# Designing a minibinder for a Cellulomonas AP2-like integrase N-terminal domain-containing protein

Target sequence: MSPKPLARQRADGGVTYQVKWRLGGTRAGAWASESFTSERAAQRFCLDVEDAGMQWPDGWVKGQGYVQAVEPAAPVTTYADVAA

Starting design, a 94-residue minibinder: SLIEVIFSNIDAIKEFFGKYLDAAEGEKKEYAEEIMEMLRDLVEQIKAQKKKSPLSKKDIRRIKNFVRFVKKQAKKTDHEKEISKLANEIEKLL

Predicted complex (target, then binder):
């Protein structure tokens, strides 16, 4: 079962696109979710989840998207980056 | 492990209460139904964990704190009775 973005209206007038699924794609898995302000980004993320076997896609940090440990102008990396 | 799944789902439920509060009025019913679905899943997961092994004292304390949180958040919803009933079911398992 492929996840789909669900458009949800916020009280402040904004719209978010929620992606919710079970890790591993079964009822035994934990609930996972991510929110987007772009429907296109949410649709792309749904494909990435499917490609990952219904897991979090590699390199994705909840609430932040795809992150890199080090970039040319990125802040100095410590022993552990803080996840959101 | 099943205990890790339980606590991940506790975190998801907390997040969805936040989404409920931020949602437009017409969306609130959908979030409440999702919260109740997650709570029903949690009841079954705790039952399954107990069949496998007893909950630790630390885990019981954490789940009791979560039950208190759910009852408090339920008061902010139009589904207080249903949500509190599920919180009470969880509490009975502890």
């Amino acid at each position: 079962m492929s996840p789909k973005p669900l458009a949800r209206q916020r009280a402040d007038g904004g719209v978010t696109y929620q992606v919710k699924w079970r890790l591993g794609g079964t009822r035994a898995g934990a609930w996972a979710s991510e929110s987007f302000t772009s429907e296109r980004a949410a649709q792309r993320f749904c494909l990435d989840v499917e490609d990952a076997g219904m897991q979090w896609p590699d390199g994705w940090v909840k609430g932040q998207g795809y992150v890199q440990a080090v970039e040319p102008a990125a802040p100095v990396t410590t022993y552990a980056d803080v996840a959101a | 492990s099943l205990i890790e799944v339980i606590f991940s789902n506790i975190d998801a439920i907390k997040e969805f209460f936040g989404k409920y509060l931020d949602a437009a009025e017409g969306e609130k019913k959908e979030y409440a139904e999702e919260i109740m679905e997650m709570l029903r899943d949690l009841v079954e997961q705790i039952k399954a964990q107990k069949k496998k092994s007893p909950l630790s004292k630390k885990d019981i304390r954490r789940i009791k704190n979560f039950v208190r949180f759910v009852k408090k958040q339920a008061k902010k919803t139009d589904h207080e009775k249903e949500i509190s009933k599920l919180a009470n079911e969880i509490e009975k398992l502890l």

All the structures and changes in binding described here are computed predictions, not measurements.

## Helix 1 and the target's Ala30 to Ser33 stretch

The first step changes the binder's alanine 12 to arginine and alanine 24 to arginine, and predicted binding is far weaker. In the starting design, Ala12 in helix 1 only grazes target Trp31, while Ala24, in the following loop, rests against target Gln9 and shares a backbone hydrogen bond with it. The variant has no reliable modelled pose. Long, charged side chains may crowd either site, and the starting design remains the working design.

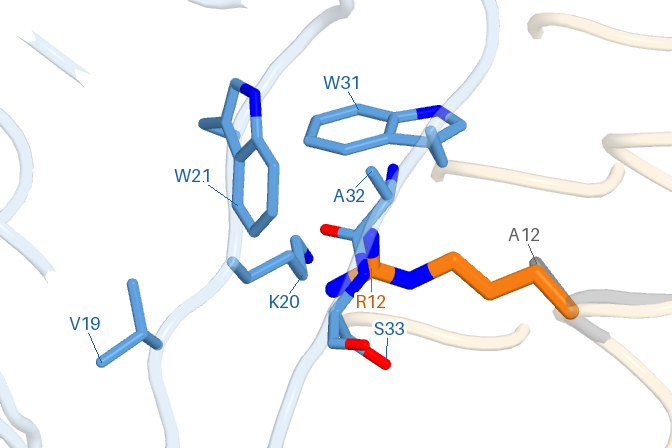
Alanine 12 to arginine is overlaid on the starting pose near target Lys20, Trp31 and Ser33, with the old side chain gray, the new one orange and target residues blue. Here and below, any dashes link polar atoms that lie close in one sampled model; the text follows the consensus of the predictions, so the two can differ.

Changing asparagine 9 to threonine and phenylalanine 16 to tyrosine also gives much weaker predicted binding. The binder's Asn9 hydrogen-bonds to the backbone of target Trp31, which Thr9 merely brushes. Phe16 lies across target Gln18, Lys20 and Ser33, whereas Tyr16 keeps only Lys20. Binder Lys19 gains contact with Gln18, but either loss could outweigh that.

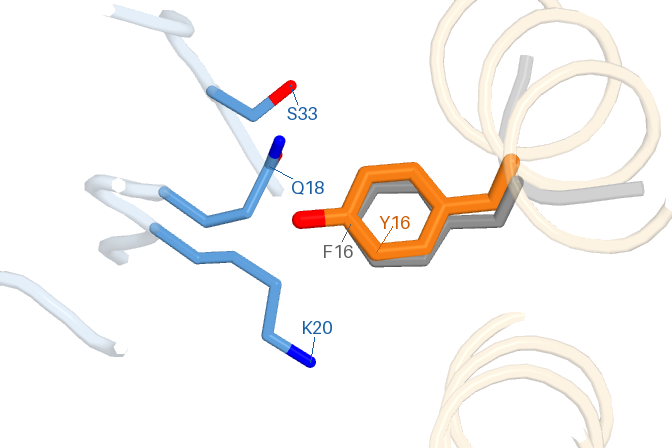
Phenylalanine 16 to tyrosine is shown with target Gln18, Lys20 and Ser33.

With alanine 12 to threonine and phenylalanine 17 to valine, the binder is predicted to bind more tightly. Thr12 packs against target Trp31 and hydrogen-bonds to its backbone, a natural use of a small side chain bearing both a methyl and a hydroxyl. Binder Glu15 loses its hydrogen bond to target Ser33. Neither residue at position 17 makes lasting target contact, but its share in the gain cannot be separated out. Both changes enter the working design.

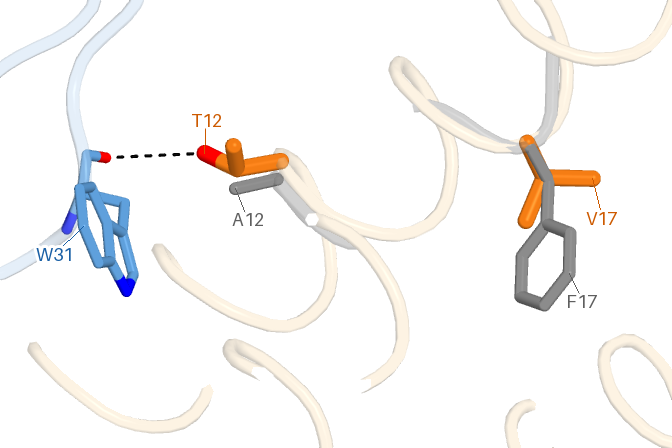
Alanine 12 to threonine and phenylalanine 17 to valine are shown with target Trp31.

The next step, serine 8 to glycine, makes predicted binding stronger and is carried forward. Both residues only skim target Ala30 and Trp31, so the contacts do not explain the gain.

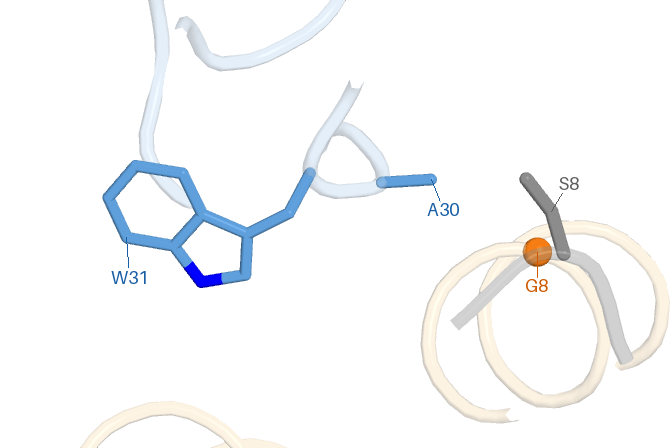
Serine 8 to glycine is shown with target Ala30 and Trp31.

Phenylalanine 16 to valine, made alone, leaves predicted binding far weaker. Valine gives up the ring's packing against target Lys20 and Ser33 and scarcely reaches Gln18. A short, branched side chain apparently cannot cover this stretch of strand surface. The working design keeps Phe16.

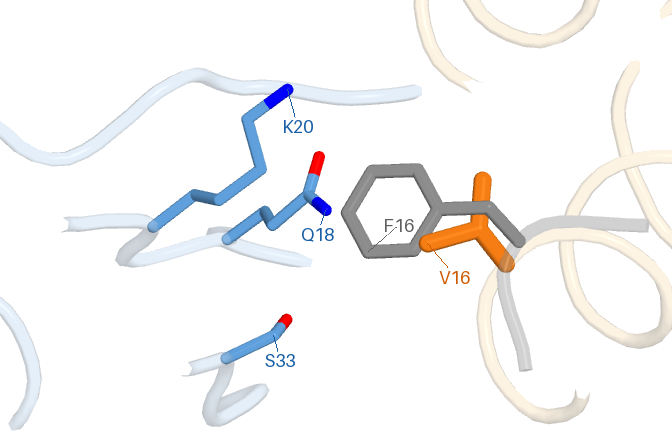
Phenylalanine 16 to valine is shown with target Gln18, Lys20 and Ser33.

When valine 5 to isoleucine is paired with glutamate 15 to glutamine, the binder is predicted to bind much more weakly. In the working design, Val5 sits against target Ala30 and Glu15 forms a salt bridge with target Lys62. Isoleucine adds bulk and glutamine removes the charge, but with no dependable pose for the variant, the cause stays open.

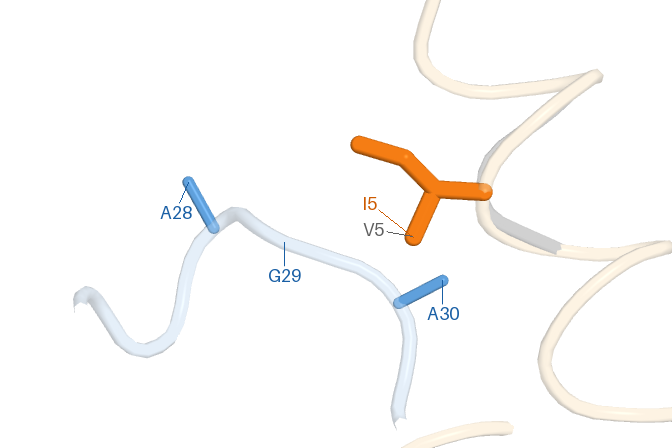
Valine 5 to isoleucine is overlaid on the working design's pose near target Ala28, Gly29 and Ala30.

## The surface around target Lys20 and Ser33

Phenylalanine 16 to tyrosine returns, now with lysine 19 to glutamate, and predicted binding is weaker. Tyr16 packs against target Lys20 and Ser33 and hydrogen-bonds to Ser33, but again lacks the contact with Gln18. Position 19 trades a hydrogen bond to target Ser35 for one to Gln18, and binder Glu27 gains a salt bridge with target Arg8. These new polar contacts do not seem to repay what is lost, and neither change is kept.

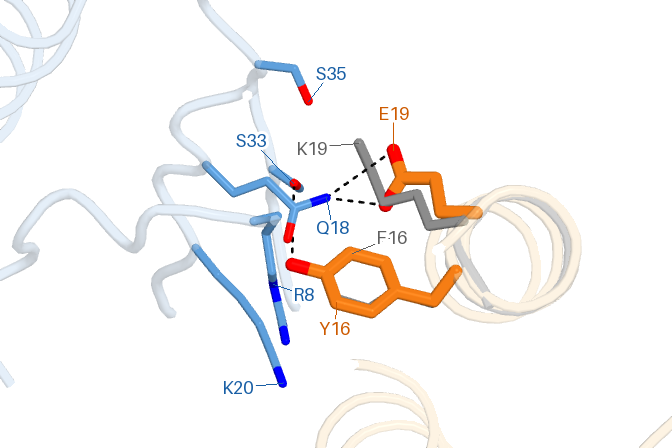
Phenylalanine 16 to tyrosine and lysine 19 to glutamate are shown with target Arg8, Gln18, Lys20, Ser33 and Ser35.

Combining glutamate 15 to glutamine with methionine 38 to phenylalanine gives far weaker predicted binding. Met38, in helix 2, lies against target Trp31, where a rigid ring may fit less easily than a flexible chain. The variant cannot be placed with confidence. Both variants with Gln15 fare badly, which suggests that the salt bridge to target Lys62 matters, although neither tests it alone.

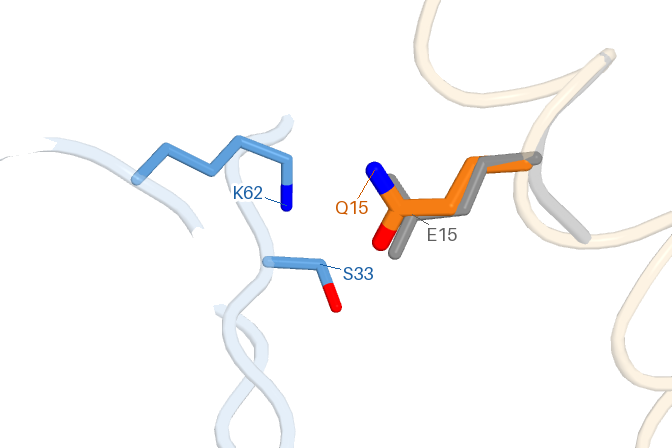
Glutamate 15 to glutamine is overlaid on the working design's pose near target Ser33 and Lys62.

## The strand carrying target Arg8 and Gln9

The step from aspartate 22 to lysine and glutamate 27 to tyrosine sharply weakens predicted binding. Binder Asp22 shares a backbone hydrogen bond with target Ala11. Glu27, in helix 2, packs against target Arg8 and Gln9 and hydrogen-bonds to the Gln9 backbone. No trustworthy pose emerges for the variant. Removing acidic groups near an arginine-rich strand is a plausible cause.

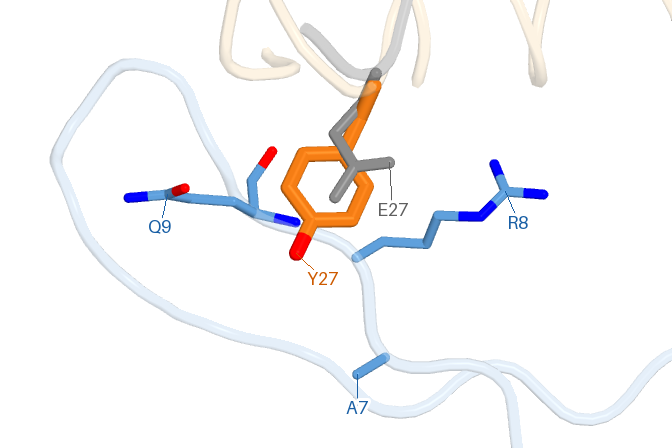
Glutamate 27 to tyrosine is overlaid on the working design's pose near target Ala7, Arg8 and Gln9.

With glutamate 27 to threonine and glutamate 34 to tryptophan, the binder is predicted to bind more weakly. Thr27 preserves the hydrogen bond to the target's Gln9 backbone but loses the packing. Trp34 spreads over target Leu6, Arg8, Gln18 and Lys20, at the cost of Glu34's salt bridges to Arg8 and Lys20. Charge pairing may be worth more here than broad coverage, though the change at 27 could also be responsible.

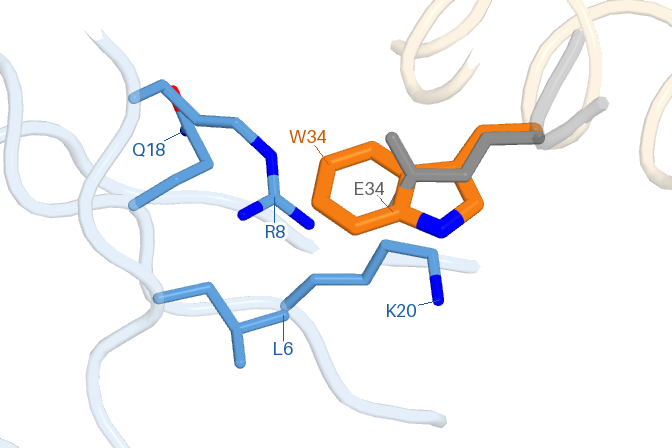
Glutamate 34 to tryptophan is shown with target Leu6, Arg8, Gln18 and Lys20.

Predicted binding is far weaker after glutamate 15 to phenylalanine and glutamate 27 to lysine. Phenylalanine cannot form a salt bridge with target Lys62, and lysine would bring a positive charge close to target Arg8. These are inferences from chemistry, since the variant's placement is uncertain.

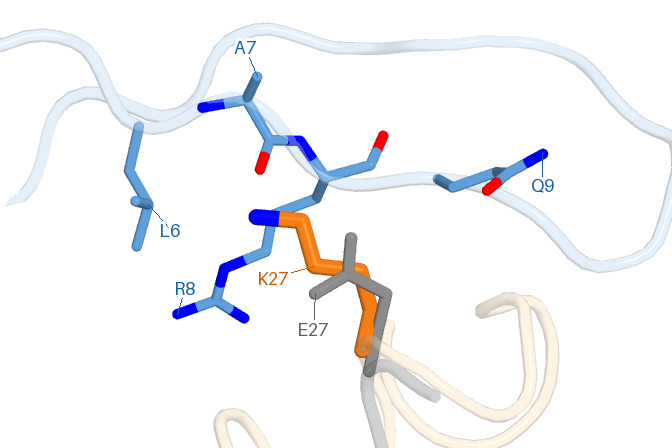
Glutamate 27 to lysine is overlaid on the working design's pose near target Leu6, Ala7, Arg8 and Gln9.

Glutamate 27 to lysine, this time with tyrosine 31 to phenylalanine, again yields much weaker predicted binding. The binder's Tyr31 packs against target Arg8, and phenylalanine retains the ring without the hydroxyl. This variant also lacks a credible pose. Every replacement of Glu27 has accompanied a loss, though always alongside another change, and the working design stays as it is.

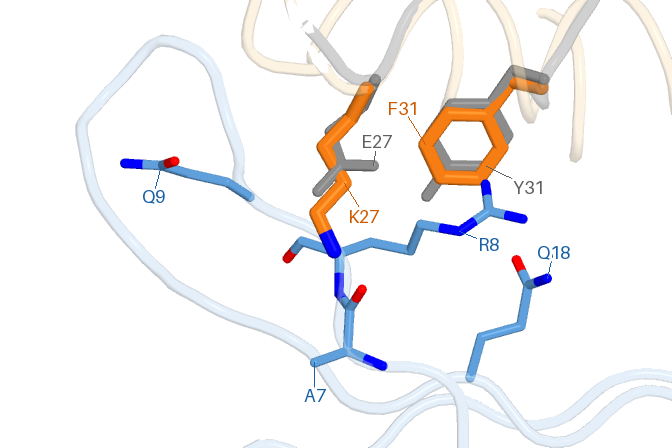
Glutamate 27 to lysine and tyrosine 31 to phenylalanine are overlaid on the working design's pose near target Arg8, Gln9 and Gln18.

## The helix faces near target Trp31 and Gln18

Changing threonine 12 to phenylalanine and alanine 24 to serine makes predicted binding far weaker. Phe12 reaches target Lys20, Trp31, Ala32 and Ser33, but the hydrogen bond to the Trp31 backbone disappears, and binder Phe16 loses contact with Ser33. Ser24 keeps alanine's contacts and adds a hydrogen bond to the target's Gln9 backbone, while binder Glu27 gains a salt bridge with target Arg8. The contacts point toward the bulky ring intruding on its neighbour, without proving it.

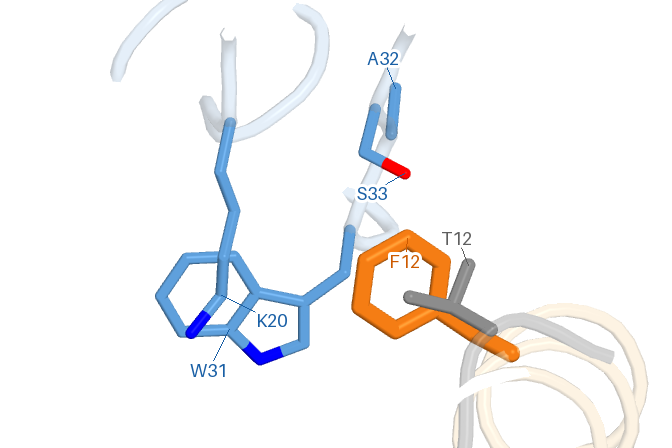
Threonine 12 to phenylalanine is shown with target Lys20, Trp31, Ala32 and Ser33.

After lysine 19 to phenylalanine and leucine 21 to phenylalanine, predicted binding is stronger. Phe19 gives up lysine's hydrogen bond to target Ser35 and packs against target Gln18, whose flat amide can lie against a ring. Binder Phe16 leaves Gln18, while Tyr31 gains packing there and Met38 meets target Lys20. Position 21 has no sustained target contact before or after. The rearranged packing may explain the gain, which belongs to the pair, and both changes join the working design.

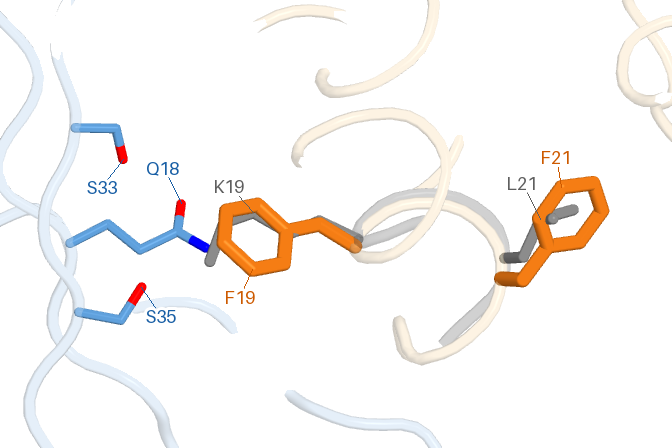
Lysine 19 to phenylalanine and leucine 21 to phenylalanine are shown with target Gln18, Ser33 and Ser35.

Glycine 8 to leucine leaves predicted binding essentially unchanged. Leu8 now packs against target Ala30, and binder Glu37 against target Trp31. The position evidently has room for a larger side chain, but the extra contact brings no clear benefit, so Gly8 stays.

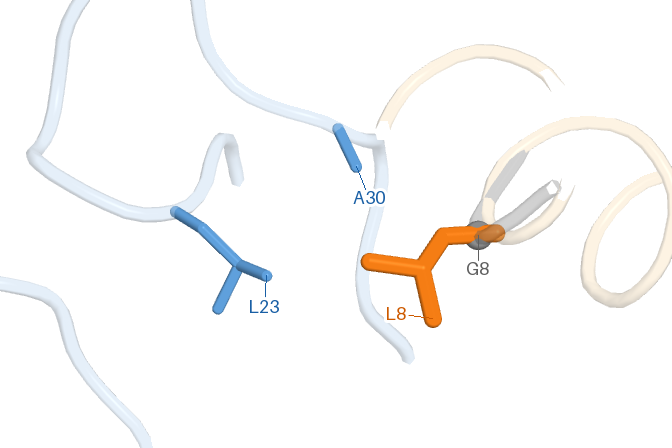
Glycine 8 to leucine is shown with target Leu23 and Ala30.

Asparagine 9 to threonine with alanine 23 to serine also leaves predicted binding about the same. In this background, Thr9 keeps the hydrogen bond to the target's Trp31 backbone and shifts its packing from Ala30 to Trp31. Ser23, like alanine, only brushes target Gln9, Arg10 and Ala11. Binder Glu37 gains a salt bridge with target Lys20 and contact with Trp31, while Met38 leaves Lys20. Threonine thus seems tolerable at position 9 when the hydrogen bond survives. Neither change is adopted.

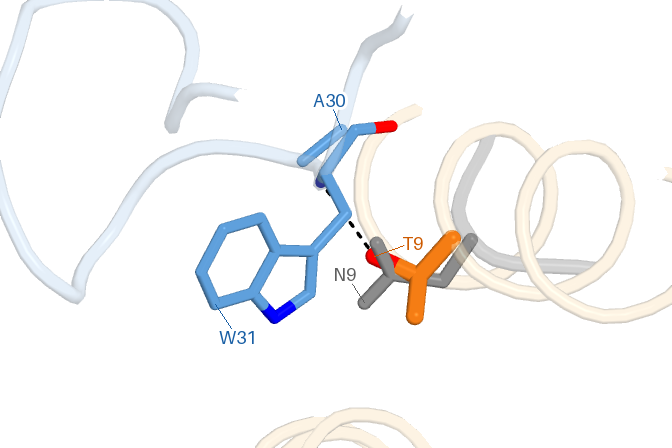
Asparagine 9 to threonine is shown with target Ala30 and Trp31.

With tyrosine 31 to phenylalanine and glutamate 37 to aspartate, the binder is predicted to bind far more weakly. Phe31 still packs against target Arg8 and Gln18 but lacks the hydrogen bond that Tyr31 now makes to Gln18. The shorter Asp37 loses glutamate's light contact with target Lys20 and Trp31, while binder Glu30 gains a salt bridge with Arg8. The missing hydroxyl is a likely contributor, although it is never removed alone.

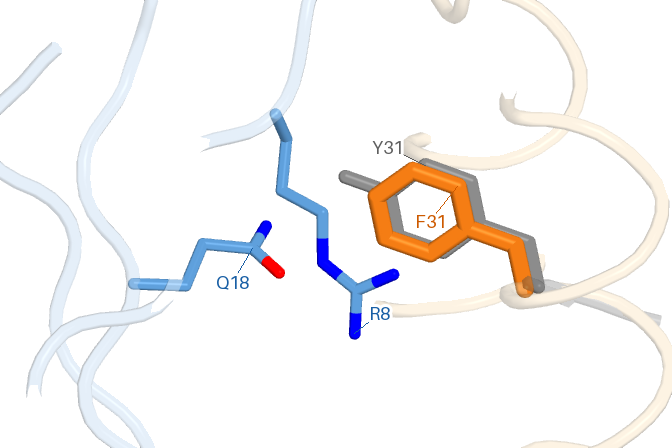
Tyrosine 31 to phenylalanine is shown with target Arg8 and Gln18.

Phenylalanine 16 to leucine gives far weaker predicted binding. The ring had rested against target Lys20 and Ser33, and with leucine no reliable pose is found. Together with the valine result, this suggests that the site needs a broad, flat side chain and that hydrophobicity alone is insufficient.

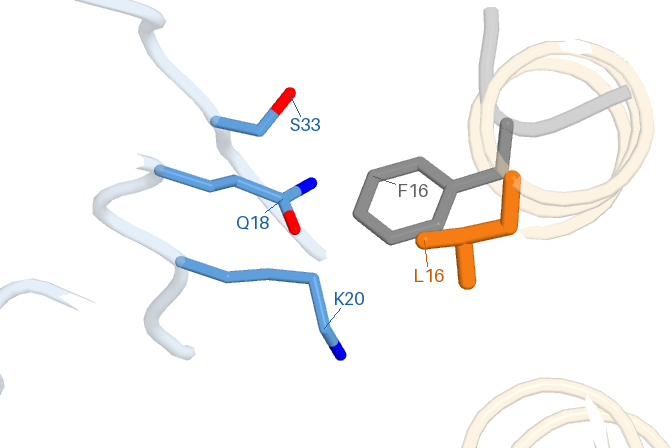
Phenylalanine 16 to leucine is shown with target Gln18, Lys20 and Ser33.

## The whole interface

The best design overall carries Gly8, Thr12, Val17, Phe19 and Phe21. It is predicted to bind far more tightly than the starting design, with a confidently modelled interface.

Final sequence: SLIEVIFGNIDTIKEFVGFYFDAAEGEKKEYAEEIMEMLRDLVEQIKAQKKKSPLSKKDIRRIKNFVRFVKKQAKKTDHEKEISKLANEIEKLL

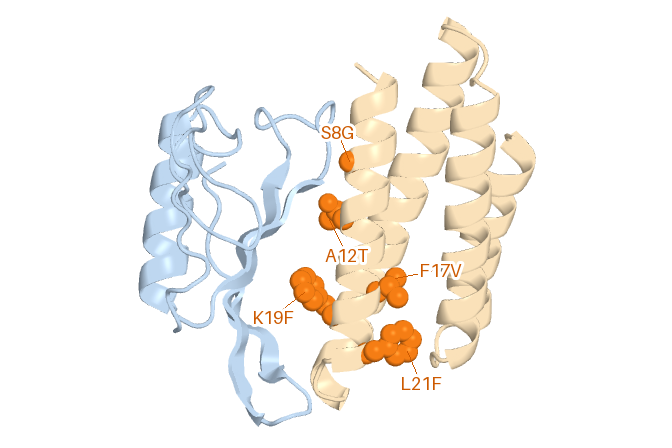
The final complex is shown with the target pale blue, the binder pale orange and side chains that differ from the start as orange spheres.

On helix 1, the predictions favor phenylalanine at binder position 16, against target Lys20 and Ser33. This is the clearest requirement, since valine and leucine each weaken predicted binding greatly on their own. They also favor compact hydrogen-bonding side chains at 9 and 12, facing the target's Trp31 backbone, and a ring at 19 against target Gln18. Val5 rests on target Ala30, and position 8 accepts glycine or leucine, with glycine preferred to serine.

The target's basic residues appear to want acidic partners: binder Glu15 for Lys62, Glu27 beside Arg8, Glu34 for Arg8 and Lys20, and the untested Asp41 for Arg22. Binder Asp22 and Ala24 supply backbone hydrogen bonds to target Ala11 and Gln9. Tyr31 offers target Gln18 both a ring and a hydroxyl, and Met38 packs against target Lys20 and Trp31.

The predictions disfavor bulk at binder position 12, replacing Phe16, stripping the hydroxyl from Tyr31, and removing or reversing the interface's negative charges. Apart from the single changes at 8 and 16, these preferences rest on paired changes or modelled contacts and are correspondingly less certain.